# Changes to a minibinder against a bacterial acylphosphatase

The target was a bacterial acylphosphatase.

Target sequence: MKEKESIRKHILVSGRVQGVGFRYRTYYLAQNLGLTGWVQNLDDGRVEMELQGDEADMNQLFRRLEQNSFIDITDCVVKQIPTERESSFHVR

Starting binder sequence: SKEIEETREEIEEMEALIRLAPDDPEEMKNIFRSISGGYKKYKRRLKKLKPSKETEELLKALDYVYKEAKKVDKKARRELRRRNQ

Co-folded model of the target and the binder:
């Protein structure tokens, strides 16, 4: 019972996700949810991120991102990866 | 209600985004597009709800934050033009 297990995911997000404040909304939500990692735009139009923390909080982050009518996530490629020692979330 | 709670969450996000963006005018432009989308969505949702003190307070807060976002966006766009000359 107990302590939540921390996991880490690498996520590639497709859709209307660049030029719409996606990275900065992700940053705000990650800080509020206690998630660490980073987010960046890729040259191919996708957003790449790593999130570390409680999986339920990651699910909440995406639910909150989907609340915005200008952001439109059409696909995610998700891979669980090893956790890292990390205390903050960054926009790259 | 869920609609009211989600509207409060969007207002909090808008306020935080305005605070985060002032040092990067190009990103403020992108942020403003996101704020405009949220503003339109949640204003419409609030107007469909039965009027109450709570819904009136949220409408005022939503309008206020949107006005502040427009001021910051206008300032940021002016700064971008200055840098590009």
């Amino acid at each position: 019972m107990k302590e939540k297990e921390s996991i880490r995911k690498h996520i590639l997000v497709s859709g209307r996700v660049q030029g719409v404040g996606f990275r900065y909304r992700t940053y705000y939500l990650a800080q509020n949810l206690g998630l660490t990692g980073w987010v960046q735009n890729l040259d191919d139009g996708r957003v790449e991120m790593e999130l570390q923390g409680d999986e339920a909080d990651m699910n909440q982050l995406f639910r909150r991102l989907e609340q915005n009518s200008f952001i439109d996530i059409t696909d995610c490629v998700v891979k669980q990866i090893p956790t890292e020692r990390e205390s903050s979330f960054h926009v790259r | 209600s869920k609609e009211i709670e989600e509207t409060r969450e969007e207002i909090e996000e808008m306020e935080a985004l305005i605070r985060l963006a002032p040092d990067d005018p190009e990103e403020m432009k992108n942020i403003f597009r996101s704020i405009s989308g949220g503003y339109k969505k949640y204003k419409r949702r609030l107007k469909k709800l039965k009027p109450s003190k709570e819904t009136e307070e949220l409408l005022k807060a939503l309008d206020y934050v949107y006005k502040e976002a427009k001021k910051v966006d206008k300032k940021a766009r002016r700064e971008l033009r200055r840098r590009n000359q």

All structures and effects on binding described here were computed predictions, and none was measured.

## Helices 1 and 2 along the target surface

The first design combined Glu9Asp, Ile31Val and Tyr42Asn, and came out far behind the starting binder in the prediction. Glu9, on binder helix 1, had formed a salt bridge with target Arg64. On helix 2, Ile31 had rested against target Tyr24, and Tyr42 had grazed target Gln67. All three replacements were smaller, and the binder could no longer be placed reliably. Shorter side chains may have fallen short of their partners, but no single change could be blamed. The starting binder remained the template, the best design so far and the basis for the next.

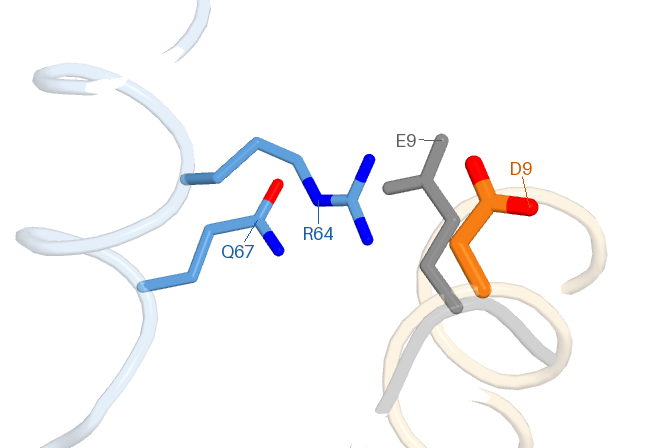
Glu9Asp laid onto the template's pose near target Arg64 and Gln67, with the old side chain in gray, the new one in orange and target residues in blue. These views use one predicted model apiece and draw its polar contacts as dashes; only those that persist from model to model count as bonds in the text.

With Arg33Gln, on helix 2, predicted binding was essentially unchanged. The arginine had hydrogen-bonded to the backbone of target Gly19 and leaned on target Phe70, whereas glutamine only brushed them. Elsewhere, binder Glu27 gained a hydrogen bond to target Tyr24. Either that bond offset the loss or the arginine had contributed little. The change was not kept.

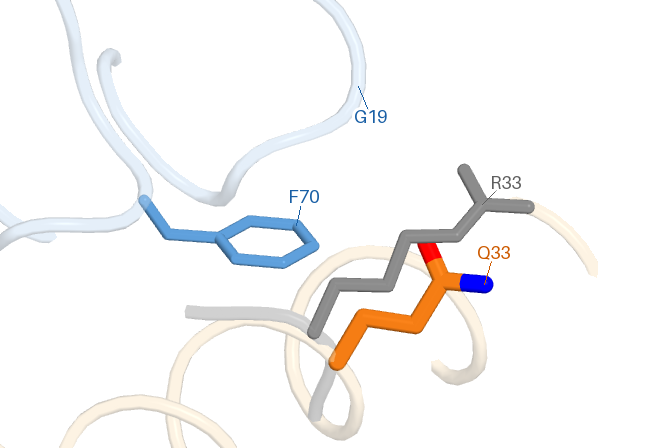
Arg33Gln beside target Gly19 and Phe70.

Leu17Asp, Ile31Ser and Lys41Asn together greatly reduced predicted binding. Leu17, on helix 1, had lain against target Tyr24 and Arg25, with binder Ile31 sharing the tyrosine. Farther along helix 2, Lys41 had hydrogen-bonded to the backbone of target Gln67 and touched target Ser69. No dependable complex emerged. Replacing two hydrophobic neighbours of an aromatic ring with small polar groups was a plausible cause, although the loss of the lysine could also have mattered.

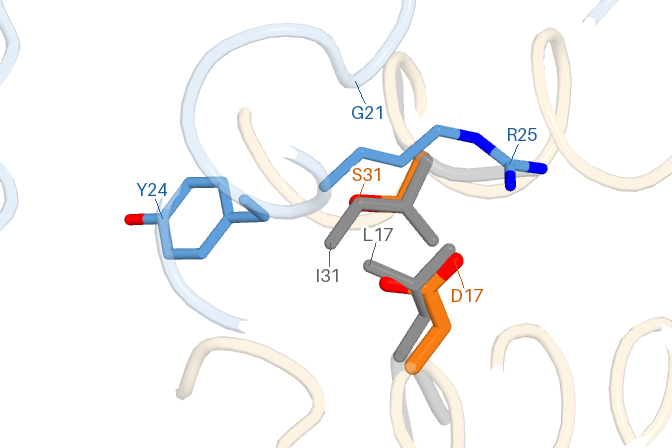
Leu17Asp and Ile31Ser laid onto the template's pose, with target Gly21, Tyr24 and Arg25.

Asn30Tyr was disfavored by the calculation. Asn30, on helix 2, had sat against target Gly19, close enough for its backbone to hydrogen-bond with that of target Gly21. With tyrosine, the binder's position became uncertain. Glycines allow a helix to approach a loop closely, and a bulky ring probably interfered with that approach.

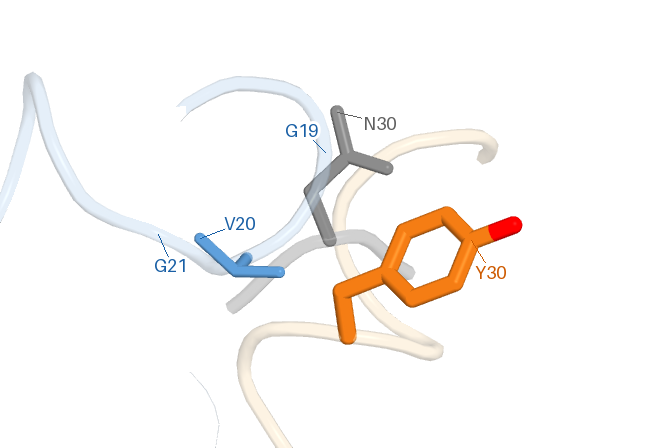
Asn30Tyr next to target Gly19, Val20 and Gly21.

Ser34Phe, one helical turn farther on, also came out behind in the prediction. The serine's hydroxyl had hydrogen-bonded to target Arg25 and the backbone of target Val20, while its own backbone had bonded to target Arg25 and Asn68. Phenylalanine gave no trustworthy arrangement, perhaps because it added bulk to a polar site without any group to replace the hydroxyl. The starting binder was still the template.

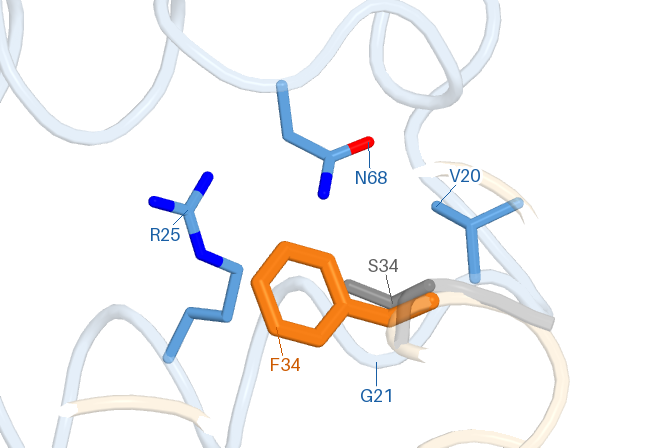
Ser34Phe among target Val20, Gly21, Arg25 and Asn68.

## The start of helix 1

Glu6Arg improved predicted binding. Both the old and new side chains lay against target Gln67, so the contacts did not explain the gain. Reversing a charge on this glutamate-rich helix may have eased repulsion within the binder, but that was conjecture. This design became the template.

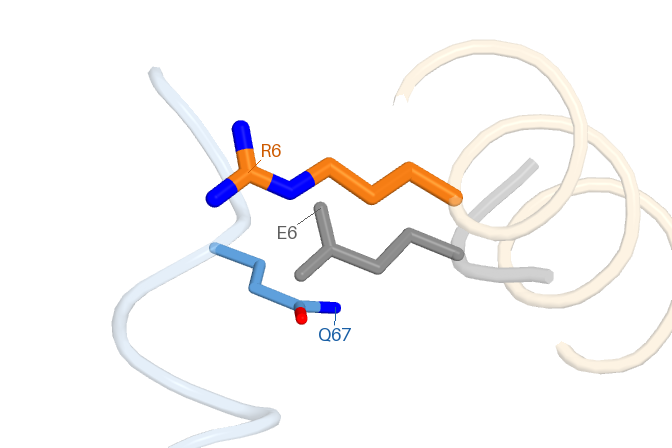
Glu6Arg beside target Gln67.

## Around target Tyr24, Arg25 and the Phe70 loop

The calculation strongly disfavored Gly38Leu. Gly38, on helix 2, had made only glancing contact with target Asn68, and the leucine design found no well-defined placement. With the neighbouring residues as they were, there may have been too little room for a large side chain.

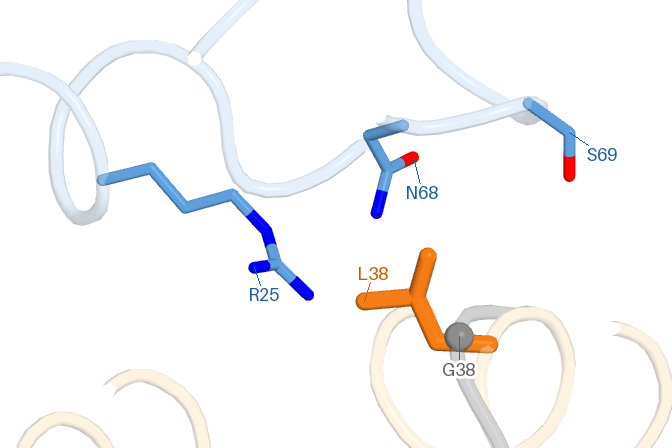
Gly38Leu laid onto the template's pose, near target Arg25, Asn68 and Ser69.

Leu17Phe reduced predicted binding sharply. The leucine had fitted against target Tyr24 and Arg25, but with phenylalanine the docking became unreliable. Since both side chains are hydrophobic, the result suggested that shape mattered here, with a broad, rigid ring unable to occupy the space of a branched chain.

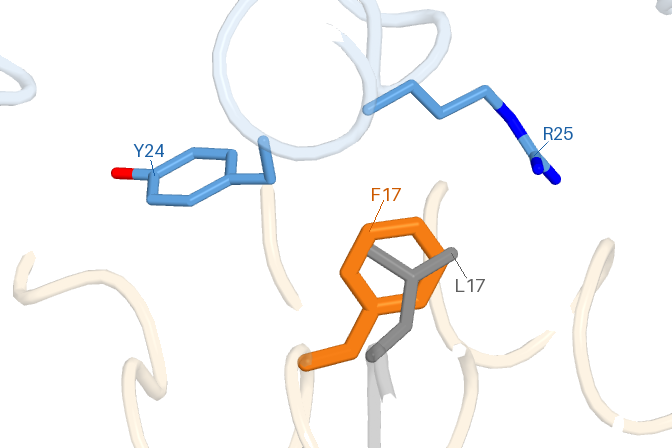
Leu17Phe facing target Tyr24 and Arg25.

A design carrying Leu17Glu, Arg33Asp and Ser34Gln fell far behind in the prediction. In the template, Leu17 had covered target Tyr24 and Arg25, Arg33 had only skimmed target Gly19 and Phe70, and Ser34 had hydrogen-bonded to target Val20 and Arg25. The new complex was too uncertain to interpret. Putting a charge at the leucine's hydrophobic contact was likely costly, though the three effects could not be separated.

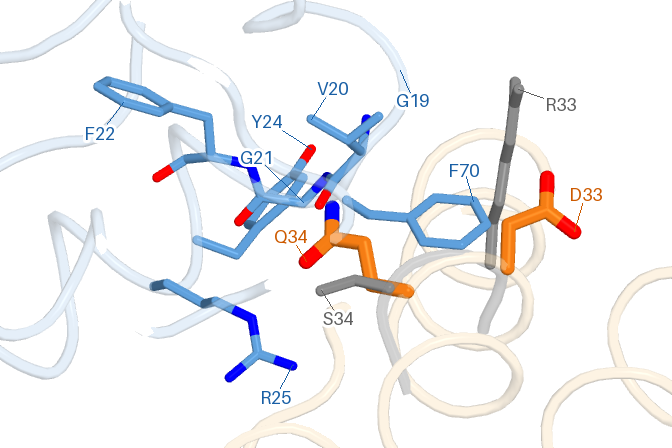
Ser34Gln and Arg33Asp laid onto the template's pose, with target residues including Gly19, Val20, Arg25 and Phe70.

Predicted binding was greatly reduced by Gly37Ser. Gly37, on helix 2, had lightly touched target Ser69 and Phe70, and serine left the binder without a convincing position. A hydroxyl beside the phenyl ring may have given up water without finding a hydrogen-bond partner in return.

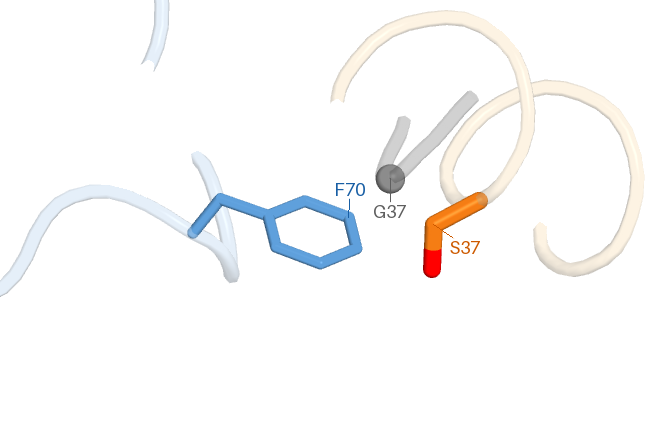
Gly37Ser near target Phe70.

The combination of Glu12Trp, Glu13Trp and Ile35Glu was heavily disfavored by the calculation. Glu13, on helix 1, had formed salt bridges with target Arg25 and Arg64 while resting on target Tyr28. The other two binder residues had been peripheral, Glu12 near target Tyr28 and Arg64, and Ile35 near target Arg25. No reliable complex remained. Removing the charge of Glu13 was an obvious suspect, but the added bulk, or a charge in place of the hydrophobic Ile35, could also have done harm. The Glu6Arg design stayed the template.

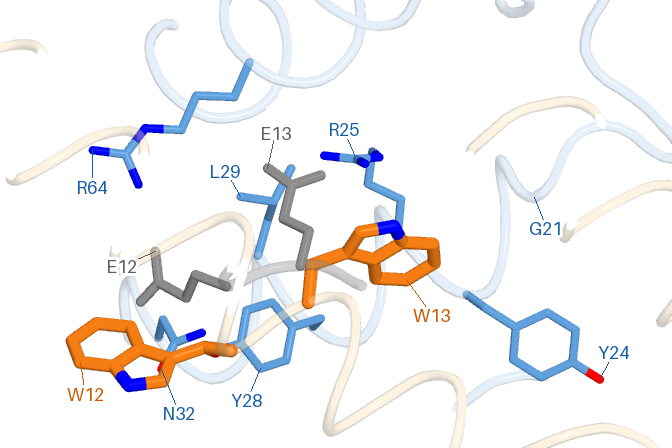
Glu13Trp and Glu12Trp with nearby target residues, including Arg25, Tyr28 and Arg64.

Gly37Val came out ahead in the prediction. Where glycine had scarcely reached target Ser69 and Phe70, valine settled against both. Together with the serine result, this suggested that a compact nonpolar side chain suited the surface beside the phenyl ring. The change joined Glu6Arg in the template.

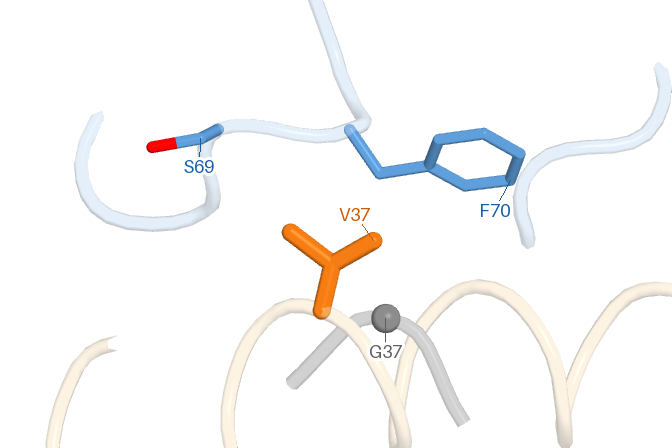
Gly37Val beside target Ser69 and Phe70.

Ser34Gln, now made alone, greatly reduced predicted binding. The serine had hydrogen-bonded to target Val20, Arg25 and Asn68, and with glutamine the binder could not be docked with confidence. Glutamine can also donate and accept hydrogen bonds, so its extra length was the likelier difficulty in this template's geometry.

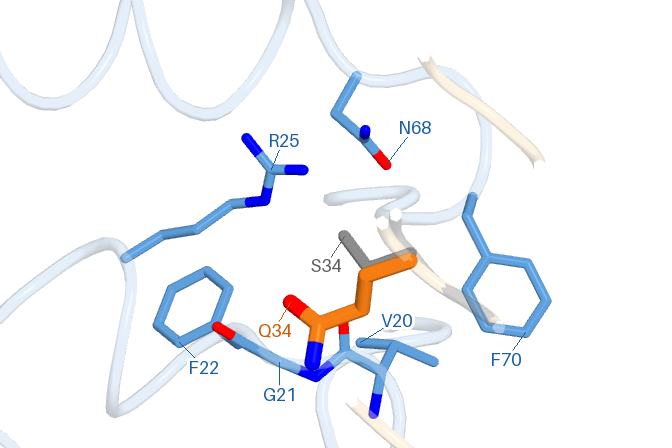
Ser34Gln laid onto the template's pose, with target residues including Val20, Arg25, Asn68 and Phe70.

Gly38Leu, repeated on the template containing Val37, came out far behind in the prediction. As before, the glycine had just reached target Asn68, and leucine produced no dependable placement. The neighbouring valine was evidently not enough to accommodate it.

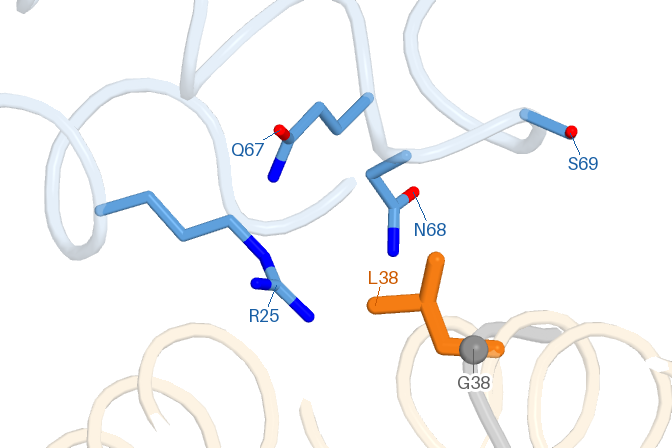
Gly38Leu laid onto the template's pose, near target Arg25, Gln67, Asn68 and Ser69.

Val37Ile was strongly disfavored by the calculation. Isoleucine kept valine's contact with target Phe70 but lost the one with target Ser69, while binder Arg33 regained its hydrogen bond to the backbone of target Gly19. The extra carbon may have nudged the helix out of a close fit, although these modest differences did not fully explain so large a drop. Valine was retained.

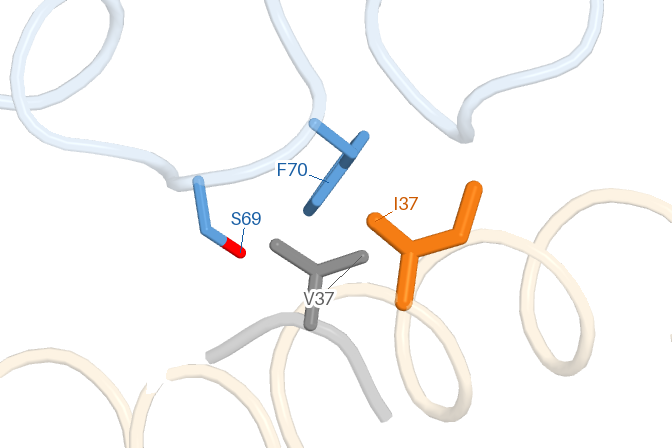
Val37Ile beside target Ser69 and Phe70.

## Helix 3, away from the contact surface

Asn84Arg left predicted binding about the same. Near the binder's C-terminus, neither side chain made a persistent contact with the target, so the added charge presumably had nothing to act on. The change was not carried forward.

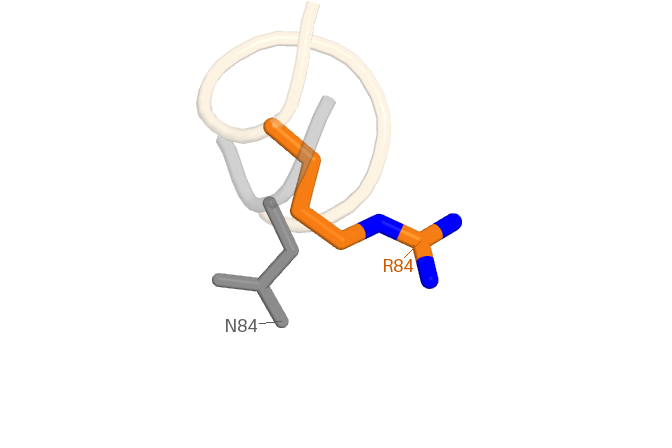
Asn84Arg, with no target residue close enough to be drawn.

## Helix 2 between the target loops, and its neighbours

Glu9Thr, Asn30Phe and Lys41Leu together put the design far behind in the prediction. Binder Glu9 had formed a salt bridge with target Arg64 and a hydrogen bond with target Gln67. Binder Asn30 had lain against target Gly19, and binder Lys41 had bonded to the backbone of target Gln67. The new complex was poorly defined. An aromatic ring at position 30 recalled Asn30Tyr, but the loss of polar partners at the other two sites was also a possible cause.

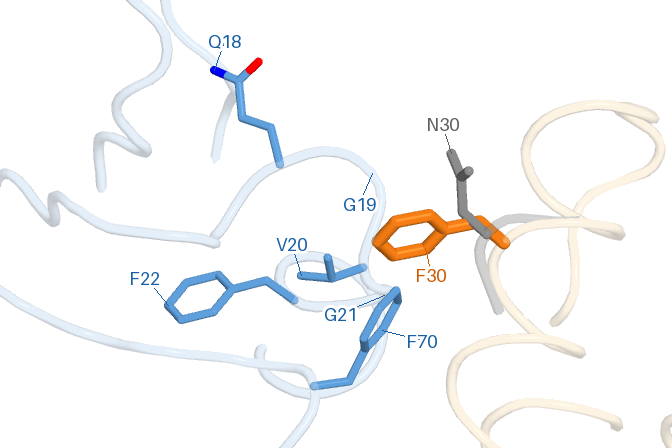
Asn30Phe laid onto the template's pose, beside target Gln18 through Phe22 and Phe70.

With Ser34Asp, predicted binding was much reduced. The serine's hydrogen bonds to target Val20, Arg25 and Asn68 gave way to an uncertain placement. Aspartate might seem a natural partner for the arginine, but its charged side chain cannot donate a hydrogen bond and may have been repelled by the backbone carbonyl of target Val20. The template stayed as it was.

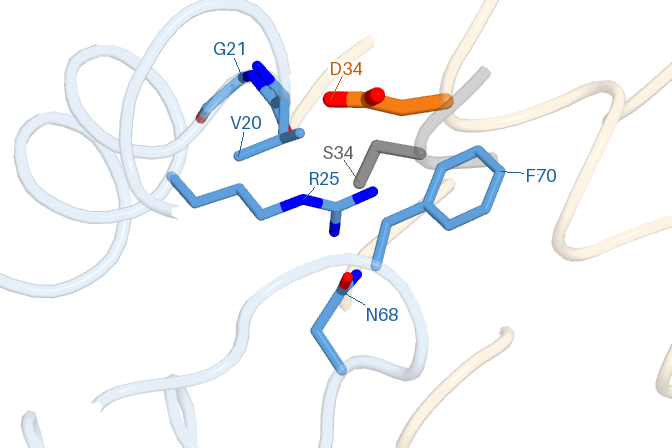
Ser34Asp among target Val20, Gly21, Arg25, Asn68 and Phe70.

Pro22Lys, Ser34Gln and Gly38Leu together improved predicted binding, and the design became the template. The binder shifted on the target. Its Gln34 kept the hydrogen bonds to target Arg25 and the Val20 backbone, lost the one to target Asn68, and lay against target Val20 and Phe70. Binder Leu38 also met Phe70, replacing glycine's faint contact with Asn68.

At the end of helix 1, Pro22 had rested on target Tyr24, whereas Lys22 made no lasting contact. Binder Ala21 now touched that tyrosine, and binder Asp24 gained a hydrogen bond to it and a salt bridge with target Arg23. In exchange, binder Glu9 let go of target Arg64 and Gln67.

Ser34Gln and Gly38Leu had each been strongly disfavored alone on the same template, so the effects were not additive. The shift plausibly made room for both longer side chains, and removing the proline may have helped the adjoining loop adjust. Pro22Lys was never tried alone, however, and the credit belonged to the combination.

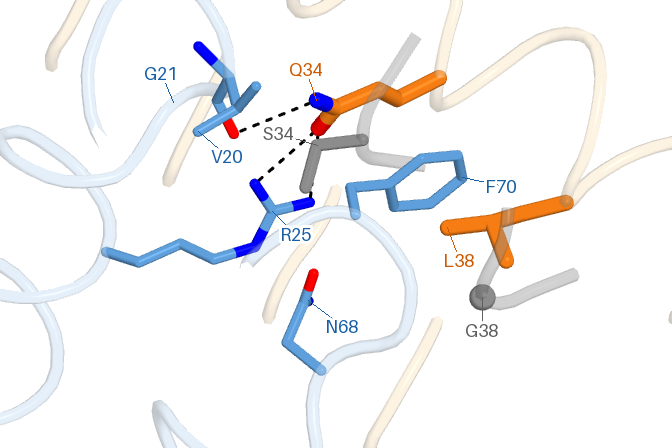
Ser34Gln and Gly38Leu with target Val20, Gly21, Arg25, Asn68 and Phe70.

## The interface as a whole

The best design carried Glu6Arg, Pro22Lys, Ser34Gln, Gly37Val and Gly38Leu. It came out far ahead of the starting binder in the prediction, with a confidently modelled interface.

Final binder sequence: SKEIERTREEIEEMEALIRLAKDDPEEMKNIFRQISVLYKKYKRRLKKLKPSKETEELLKALDYVYKEAKKVDKKARRELRRRNQ

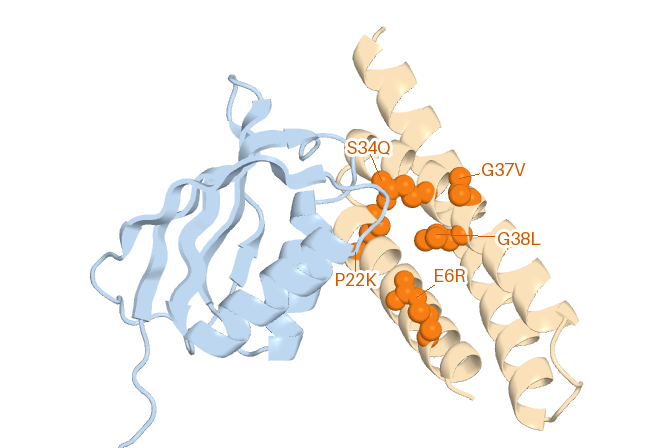
The whole final complex, with the target in pale blue, the binder in pale orange and the side chains that differ from the start as orange spheres.

The predictions favored a binder that covered the target's tyrosines with aliphatic side chains and met its arginines with acidic ones. Binder Ala16, Leu17, Leu20 and Ala21 lay across target Tyr24, Tyr27 and Tyr28. Around them, binder Glu13 paired with target Arg25, and binder Asp24 and Glu27 paired with target Arg23. Of these positions only 17 was changed alone, so the roles of the others rested mainly on their modelled contacts.

Along helix 2, the calculation preferred asparagine to an aromatic residue at position 30, against target Gly19. Position 34 appeared to need a neutral polar side chain able to bond with both Val20 and Arg25 of the target: serine in the original arrangement, or glutamine in the shifted one. Hydrophobic contact with target Phe70 was favored from valine at 37, and from leucine at 38 only in the company of Lys22 and Gln34.

The changes to avoid, by these predictions, were aromatic rings at binder positions 17, 30 and 34, aspartate at 34, serine or isoleucine at 37, and Ser34Gln or Gly38Leu made alone. Where helix 2 ran close to the target's loops, the preferred size of a side chain seemed to depend on the rest of the design, so larger residues there were best judged in combination.